Designing a small binder for an actinomycete prevent-host-death protein

A proline in a loop between two strands marks this site on a prevent-host-death family protein from Actinomycetes. Nearby lie acidic side chains, a leucine and a second proline-bearing loop.

The target sequence is: MSPRLSHARPKWPYAHPSSQVRHVLEVLTLPRQAGADPWEAGMSAVHYDSYTEARAHLKDLLDAAEQGRVATVRRDSATTAVVDVKRLRHFLASIVPSRAQVVPEAGGWSVFIAGLPVSADGASFDEAITEMIDALREYAEDWQERLLNAPNHRDNWGLVQLISLSDDEQLRDWLVGAAR

The starting design, a 63-residue minibinder, is: LKGVDPAKLPQIIRMVSSDLTASDDPDAIVVVILRYADGTREKLFLKRAEAIELQRRLKEMAQ

The predicted pose of the binder on its target:
Amino acid sequence: MSPRLSHARPKWPYAHPSSQVRHVLEVLTLPRQAGADPWEAGMSAVHYDSYTEARAHLKDLLDAAEQGRVATVRRDSATTAVVDVKRLRHFLASIVPSRAQVVPEAGGWSVFIAGLPVSADGASFDEAITEMIDALREYAEDWQERLLNAPNHRDNWGLVQLISLSDDEQLRDWLVGAAR
Amino acid sequence: LKGVDPAKLPQIIRMVSSDLTASDDPDAIVVVILRYADGTREKLFLKRAEAIELQRRLKEMAQ
């Protein structure tokens, strides 16, 4: 059950044309703590109901995303979000764990991730990790080209976006799991 | 191993077995990575039934 947010003003007039309906709607509004809730102000400022409206305010939309807000655009029955890439990548890295397993073998190192069709090896640890970065990028390509609708792959969307939004050093850090 | 020439068989170096056991969906795609004796790799995109058949045949050949 989501936390219930109350409006900051307890003396709201509720008696009007359908006071019970209006009261229920106001009670079901997410709880809003007085004064110190920047989320309420930010959430109300950035949504566009159509492609045409969003296009006319594209700069405002992009500026809002850059400031760390989620800007949304409704098109027909779908709603799309525009978000800052650095914040999105950071979030994805925090919730998509690297489960890379690195195993010494005769003549080198082998790397794989449980549940993913990726494998790499190399004569050194660093070489094996470099090859795994390449394997991950191949998987992301395969995902977009032929796997995204497969029922056993479509839930890897977060991983694929993390790969796509990361440079090689960020992927290396993610793979080795340094202190995370 | 007697009766099996490893140089003639590709090695499956990656196949996610949970794609075969946890999902009955015929639209599942099993990605198989093979390595041959010359070190080259091949990636296969198999429907679930094809991957099951491949695994079965490779088990038979390894006995």
């Amino acid at each position: 059950m989501s936390p219930r947010l109350s409006h900051a003003r307890p003396k709201w007039p509720y008696a009007h044309p359908s006071s019970q309906v209006r009261h229920v709607l106001e009670v079901l509004t997410l709880p809003r703590q007085a004064g110190a809730d920047p989320w309420e102000a930010g959430m109300s400022a950035v949504h566009y109901d159509s492609y045409t409206e969003a296009r006319a305010h594209l700069k405002d939309l992009l500026d809002a995303a850059e400031q760390g807000r989620v800007a949304t655009v409704r098109r027909d029955s779908a709603t799309t979000a525009v978000v800052d890439v650095k914040r999105l990548r950071h979030f994805l890295a925090s919730i998509v764990p690297s489960r890379a397993q690195v195993v010494p073998e005769a003549g080198g190192w082998s790397v794989f991730i449980a549940g993913l069709p990726v494998s790499a090896d190399g004569a050194s640890f660093d070489e094996a990790i470099t090859e795994m970065i390449d394997a991950l990028r191949e998987y992301a390509e395969d995902w977009q080209e032929r796997l995204l609708n497969a029922p056993n792959h479509r839930d890897n969307w977060g991983l694929v976006q993390l790969i796509s939004l990361s440079d090689d050093e960020q992927l290396r850090d993610w793979l080795v799991g340094a202190a995370r | 191993l007697k009766g099996v020439d490893p140089a003639k068989l590709p090695q499956i170096i990656r196949m996610v077995s949970s794609d075969l056991t946890a999902s009955d969906d015929p639209d599942a795609i099993v990605v198989v990575i093979l390595r041959y004796a010359d070190g080259t790799r091949e990636k296969l995109f198999l429907k679930r039934a094809e991957a099951i058949e491949l695994q079965r045949r490779l088990k038979e050949m390894a006995q």

All structures and binding changes described here come from computation, with nothing measured at the bench. Each variant is made from the best design so far, the incumbent, and compared with it.

At the start, the binder's first helix sets V16 against that proline, the target's P117. A binder loop meets target residues L147 and A150 through H153, while the binder's strands reach P117, E138, D142, R146 and L147. Substitutions always refer to the binder.

The first variant is R14L+D25F. Binder R14 grazes target S119, and D25 rests against target P151. The pair ranks far worse, and no reliable pose emerges. Both changes trade charge for a hydrophobic group, but their effects cannot be separated.

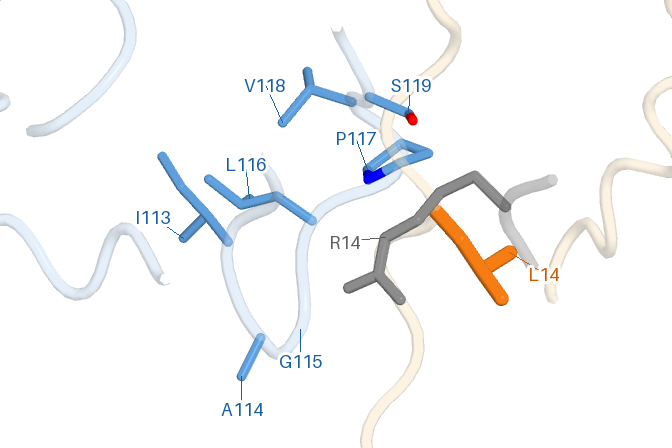
R14L overlaid on the earlier design's pose beside target residues I113 through S119, with the old side chain gray, the new orange and the target blue. Here and below, any dashes link polar atoms that lie close in one sampled model; a bond that most other predictions lack is treated as absent in the text.

A28M lengthens a loop residue that touches target N152. It is predicted to bind better and becomes the incumbent. Methionine keeps the same partner, and its longer, flexible side chain may cover more of the asparagine.

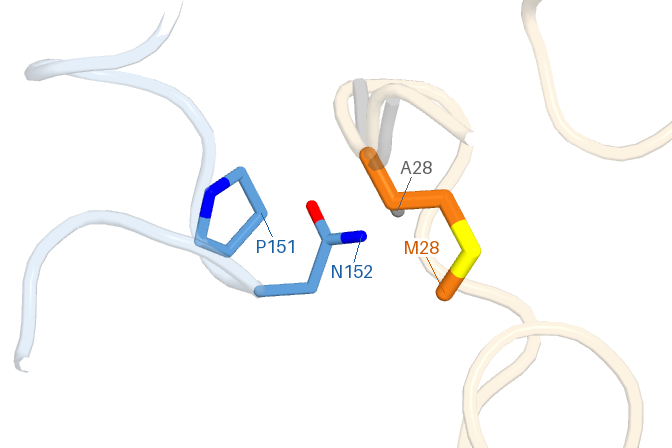
A28M beside target P151 and N152.

F45R replaces a ring on the second strand that lies against target D142, R146 and L147. Predicted binding is much poorer, with no dependable pose. Arginine probably loses the ring's nonpolar packing and brings positive charge close to R146.

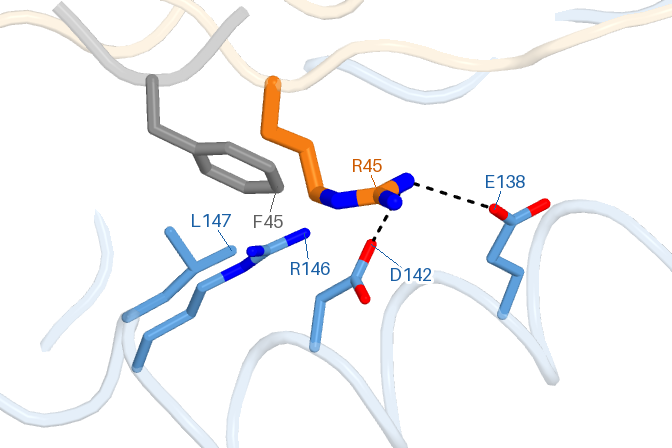
F45R with target E138, D142, R146 and L147.

R35Y removes a first-strand salt bridge to target D121. The substitution is predicted to be neutral and is not kept. Tyrosine only brushes S119, but the pose shifts: binder R14 leaves target I113, L116 and P117 to bond with S119 and D121, and V16 reaches S119. The replacement salt bridge may offset the loss.

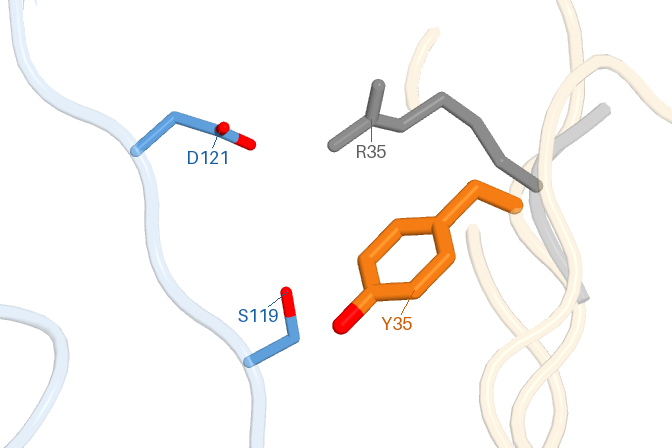
R35Y near target S119 and D121.

K43Y changes a second-strand lysine that pairs with target E138 and D142. This variant ranks far worse. Tyrosine touches and hydrogen-bonds to E138, but the salt bridges vanish, as does binder D27's contact with P151. A neutral hydrogen bond seems a weak replacement for positive charge between two carboxylates.

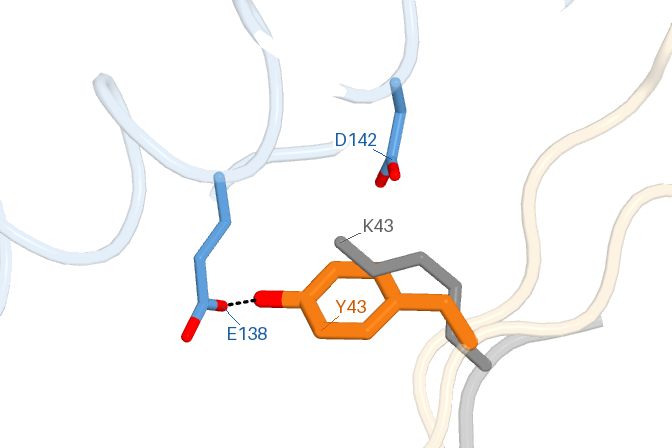
K43Y facing target E138 and D142.

R57Q alters a second-helix residue with no lasting target contact. It ranks about the same, and the incumbent stays. Glutamine also makes no steady contact, as expected away from the interface.

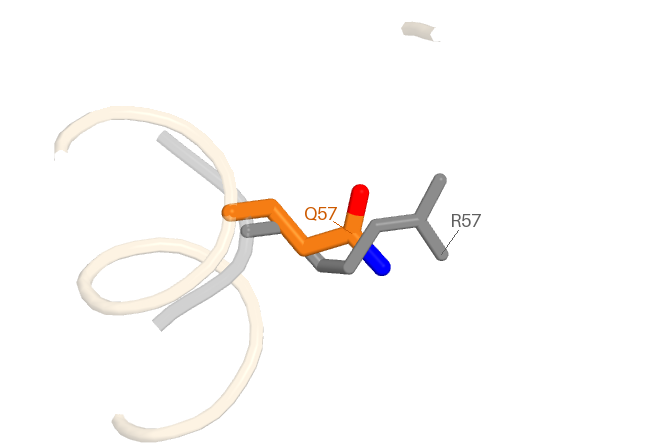
R57Q, with no target residue near enough to draw.

D25I changes the loop aspartate beside target P151, this time alone. It is predicted to be strongly deleterious. Isoleucine still touches P151, while binder R14 loses its hold on V118 and S119. The local contact does not explain the drop, though aspartate may help shape the binder's loop.

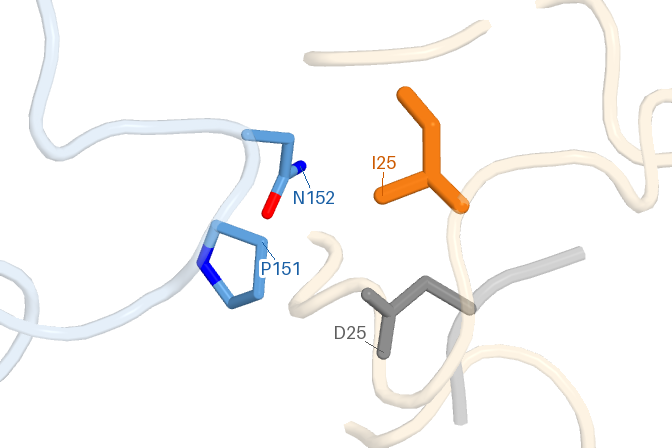
D25I next to target P151 and N152.

R14M replaces an arginine that, in this incumbent, hydrogen-bonds to the target backbone at I113, L116 and V118 and lies along P117, V118 and S119. The variant is a poorer predicted binder. Methionine preserves the packing but cannot donate those hydrogen bonds, the likely cost. Binder R41 also loses a salt bridge to D121.

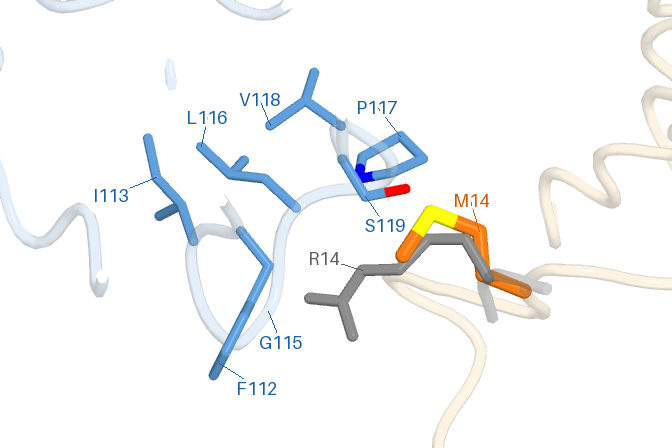
R14M along target F112, I113 and G115 through S119.

Y36K+A37K changes the end of the first strand and the adjoining loop, where neither residue steadily touches the target. The pair is predicted to improve binding and joins A28M in the incumbent. Neither lysine makes a steady contact, but the pose moves: binder R41 pairs with E138, and R14 lets go of I113, L116 and P117. Added positive charge may suit this acidic site, although neither lysine can be credited individually.

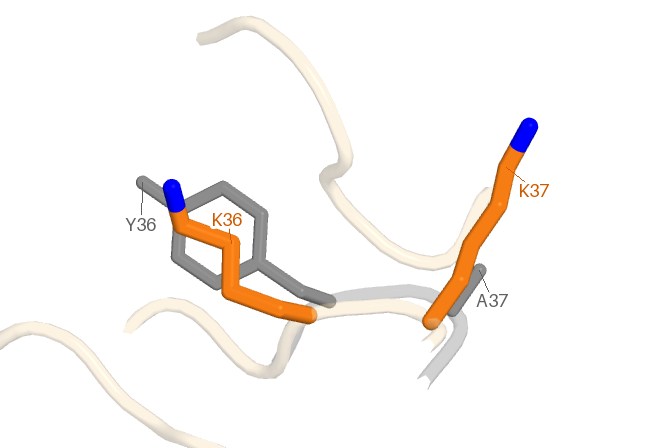
Y36K+A37K, with no target residue within drawing range.

I33M swaps a first-strand residue at the fringe of target P117. It ranks much worse. Methionine touches P117 just as lightly, and the pose shifts to bring binder V16 against the proline. These contacts leave the result unexplained, but branched isoleucine may support the strand better.

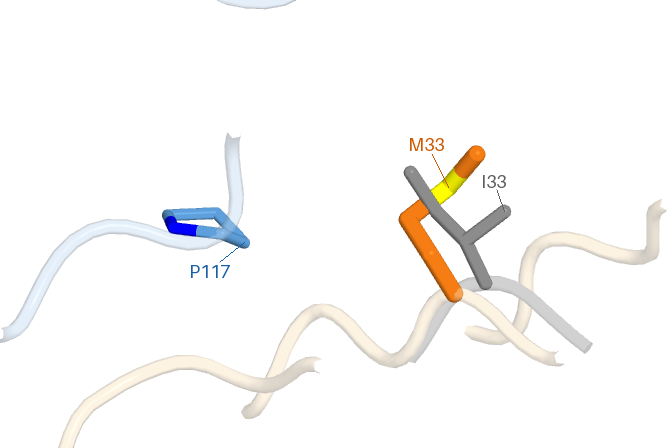
I33M near target P117.

F45Y adds a hydroxyl to the ring that meets target D142, R146 and L147. It is predicted to impair binding severely. Tyrosine hydrogen-bonds to D142 and still touches R146, but loses L147. New contacts from binder R14 to D121, V16 to P117 and D19 to G115 do not compensate. Together with F45R, this suggests that the position needs a wholly nonpolar side chain against the leucine.

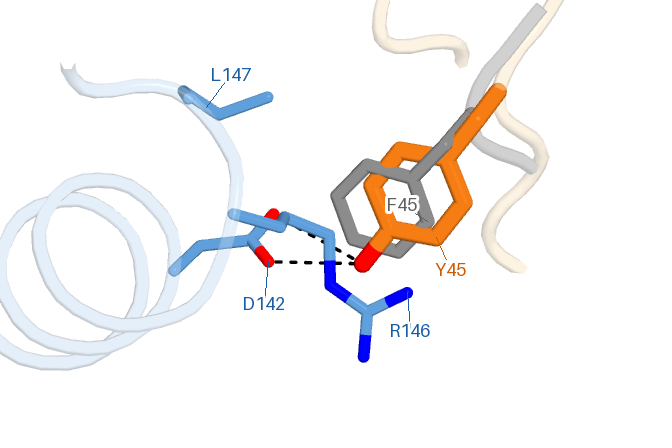
F45Y with target D142, R146 and L147.

D25E+V31F lengthens the aspartate beside target P151 and enlarges a valine that touches P117 and L147. The combination ranks far worse and yields no trustworthy pose. Phenylalanine may crowd the valine's space, but position 25 already looks sensitive, so either change could be responsible.

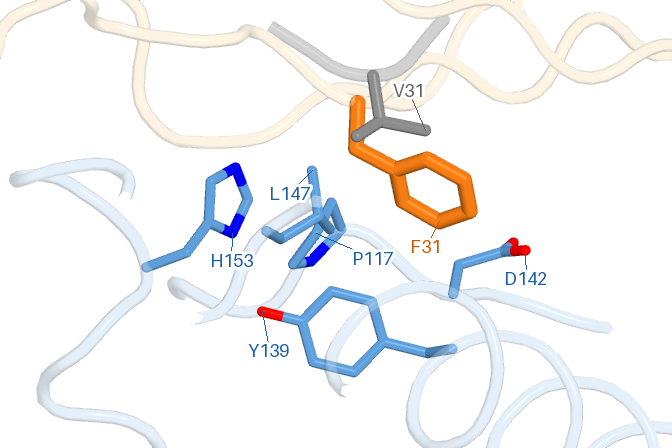
V31F among target P117, Y139, D142, L147 and H153.

In M15E+I29A, the methionine skims target L116 and P117, while the isoleucine sits against L147 and A150 and hydrogen-bonds through its backbone to N152 and H153. This variant is predicted to bind worse. Alanine retains the backbone bonds but loses the packing, and glutamate finds no steady partner. Reduced nonpolar contact at either position could explain the decline.

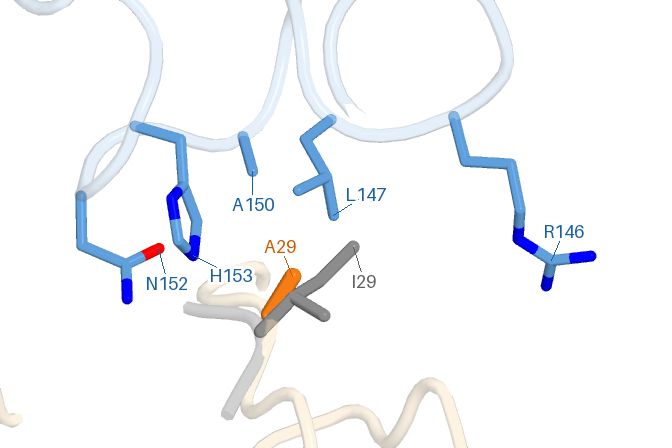
I29A with target R146, L147, A150, N152 and H153.

D19Q changes a first-helix aspartate that bonded to target N152 at the start but has no stable contact in the incumbent. It is predicted to be beneficial and is carried forward. Glutamine lies across G115, L116 and P117. Along the same helix, K8 and Q11 now engage target D121, and R14 pairs with E105. A longer, uncharged side chain probably fits this largely nonpolar loop better and helps seat the helix.

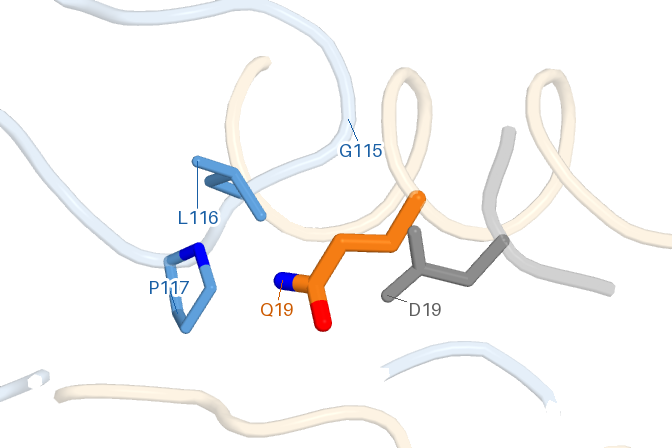
D19Q against target G115, L116 and P117.

Q19Y puts a ring in place of the glutamine spanning target G115, L116 and P117. It ranks worse. Tyrosine keeps G115 and L116 but trades P117 for H153, and binder Q11 loses its bond to D121. The rigid ring may be too bulky to follow the loop.

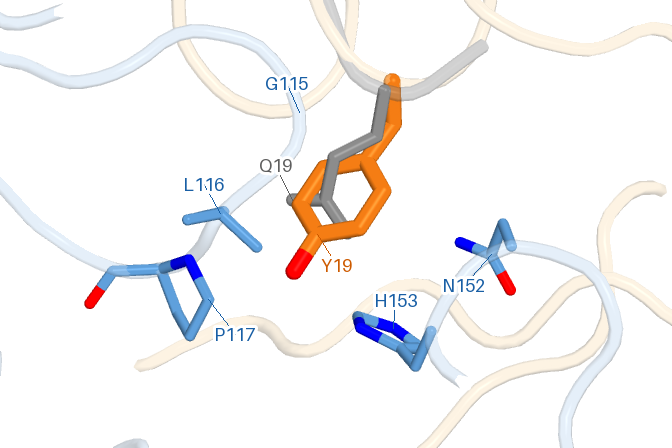
Q19Y near target G115, L116, P117, N152 and H153.

Q19S+I29L shortens that same glutamine and reshapes the isoleucine against target L147 and A150. The result is a far poorer predicted binder. Serine touches only G115, adding a hydrogen bond between the backbones, while leucine keeps L147 and the backbone bonds but loses A150. The pose shifts, and binder K8, Q11 and R14 lose their recently gained partners, although R14 finds D121 and V16 reaches P117. Thinner packing at either position may be the cause.

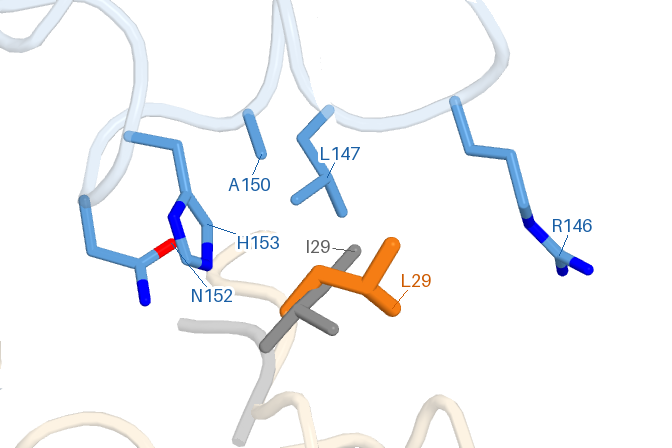
I29L with target R146, L147, A150, N152 and H153.

The best design overall carries D19Q+A28M+Y36K+A37K. It ranks far better than the start, and its interface is predicted with confidence.

Its sequence is: LKGVDPAKLPQIIRMVSSQLTASDDPDMIVVVILRKKDGTREKLFLKRAEAIELQRRLKEMAQ

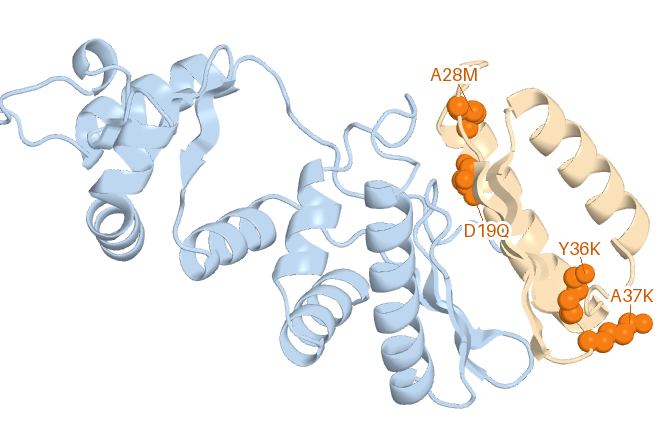
The final complex, with the target pale blue, the binder pale orange and the side chains that differ from the start as orange spheres.

The predictions favor a binder that covers the target's P117 and L147 with closely fitting side chains. Phenylalanine at binder position 45 meets L147, V31 touches both residues, and Q19 and M15 lie against P117. I29 packs against L147 and A150 while its backbone bonds to N152 and H153, and methionine is preferred to alanine beside it at 28. The evidence for M15, I29 and V31 is less direct, since each was changed only in a pair.

Around this center, the predictions favor positive or hydrogen-bonding groups facing the target's acids: K43 at E138 and D142, R41 at E138, R14 at E105, and K8 and Q11 at D121. Lysines at 36 and 37 are favored together, while R35 and R57 appear replaceable. The changes to avoid are a polar group at 45, loss of charge at 43 or 14, and a bulky ring at 19. D25 and I33 are also best retained, even though their modelled contacts are modest.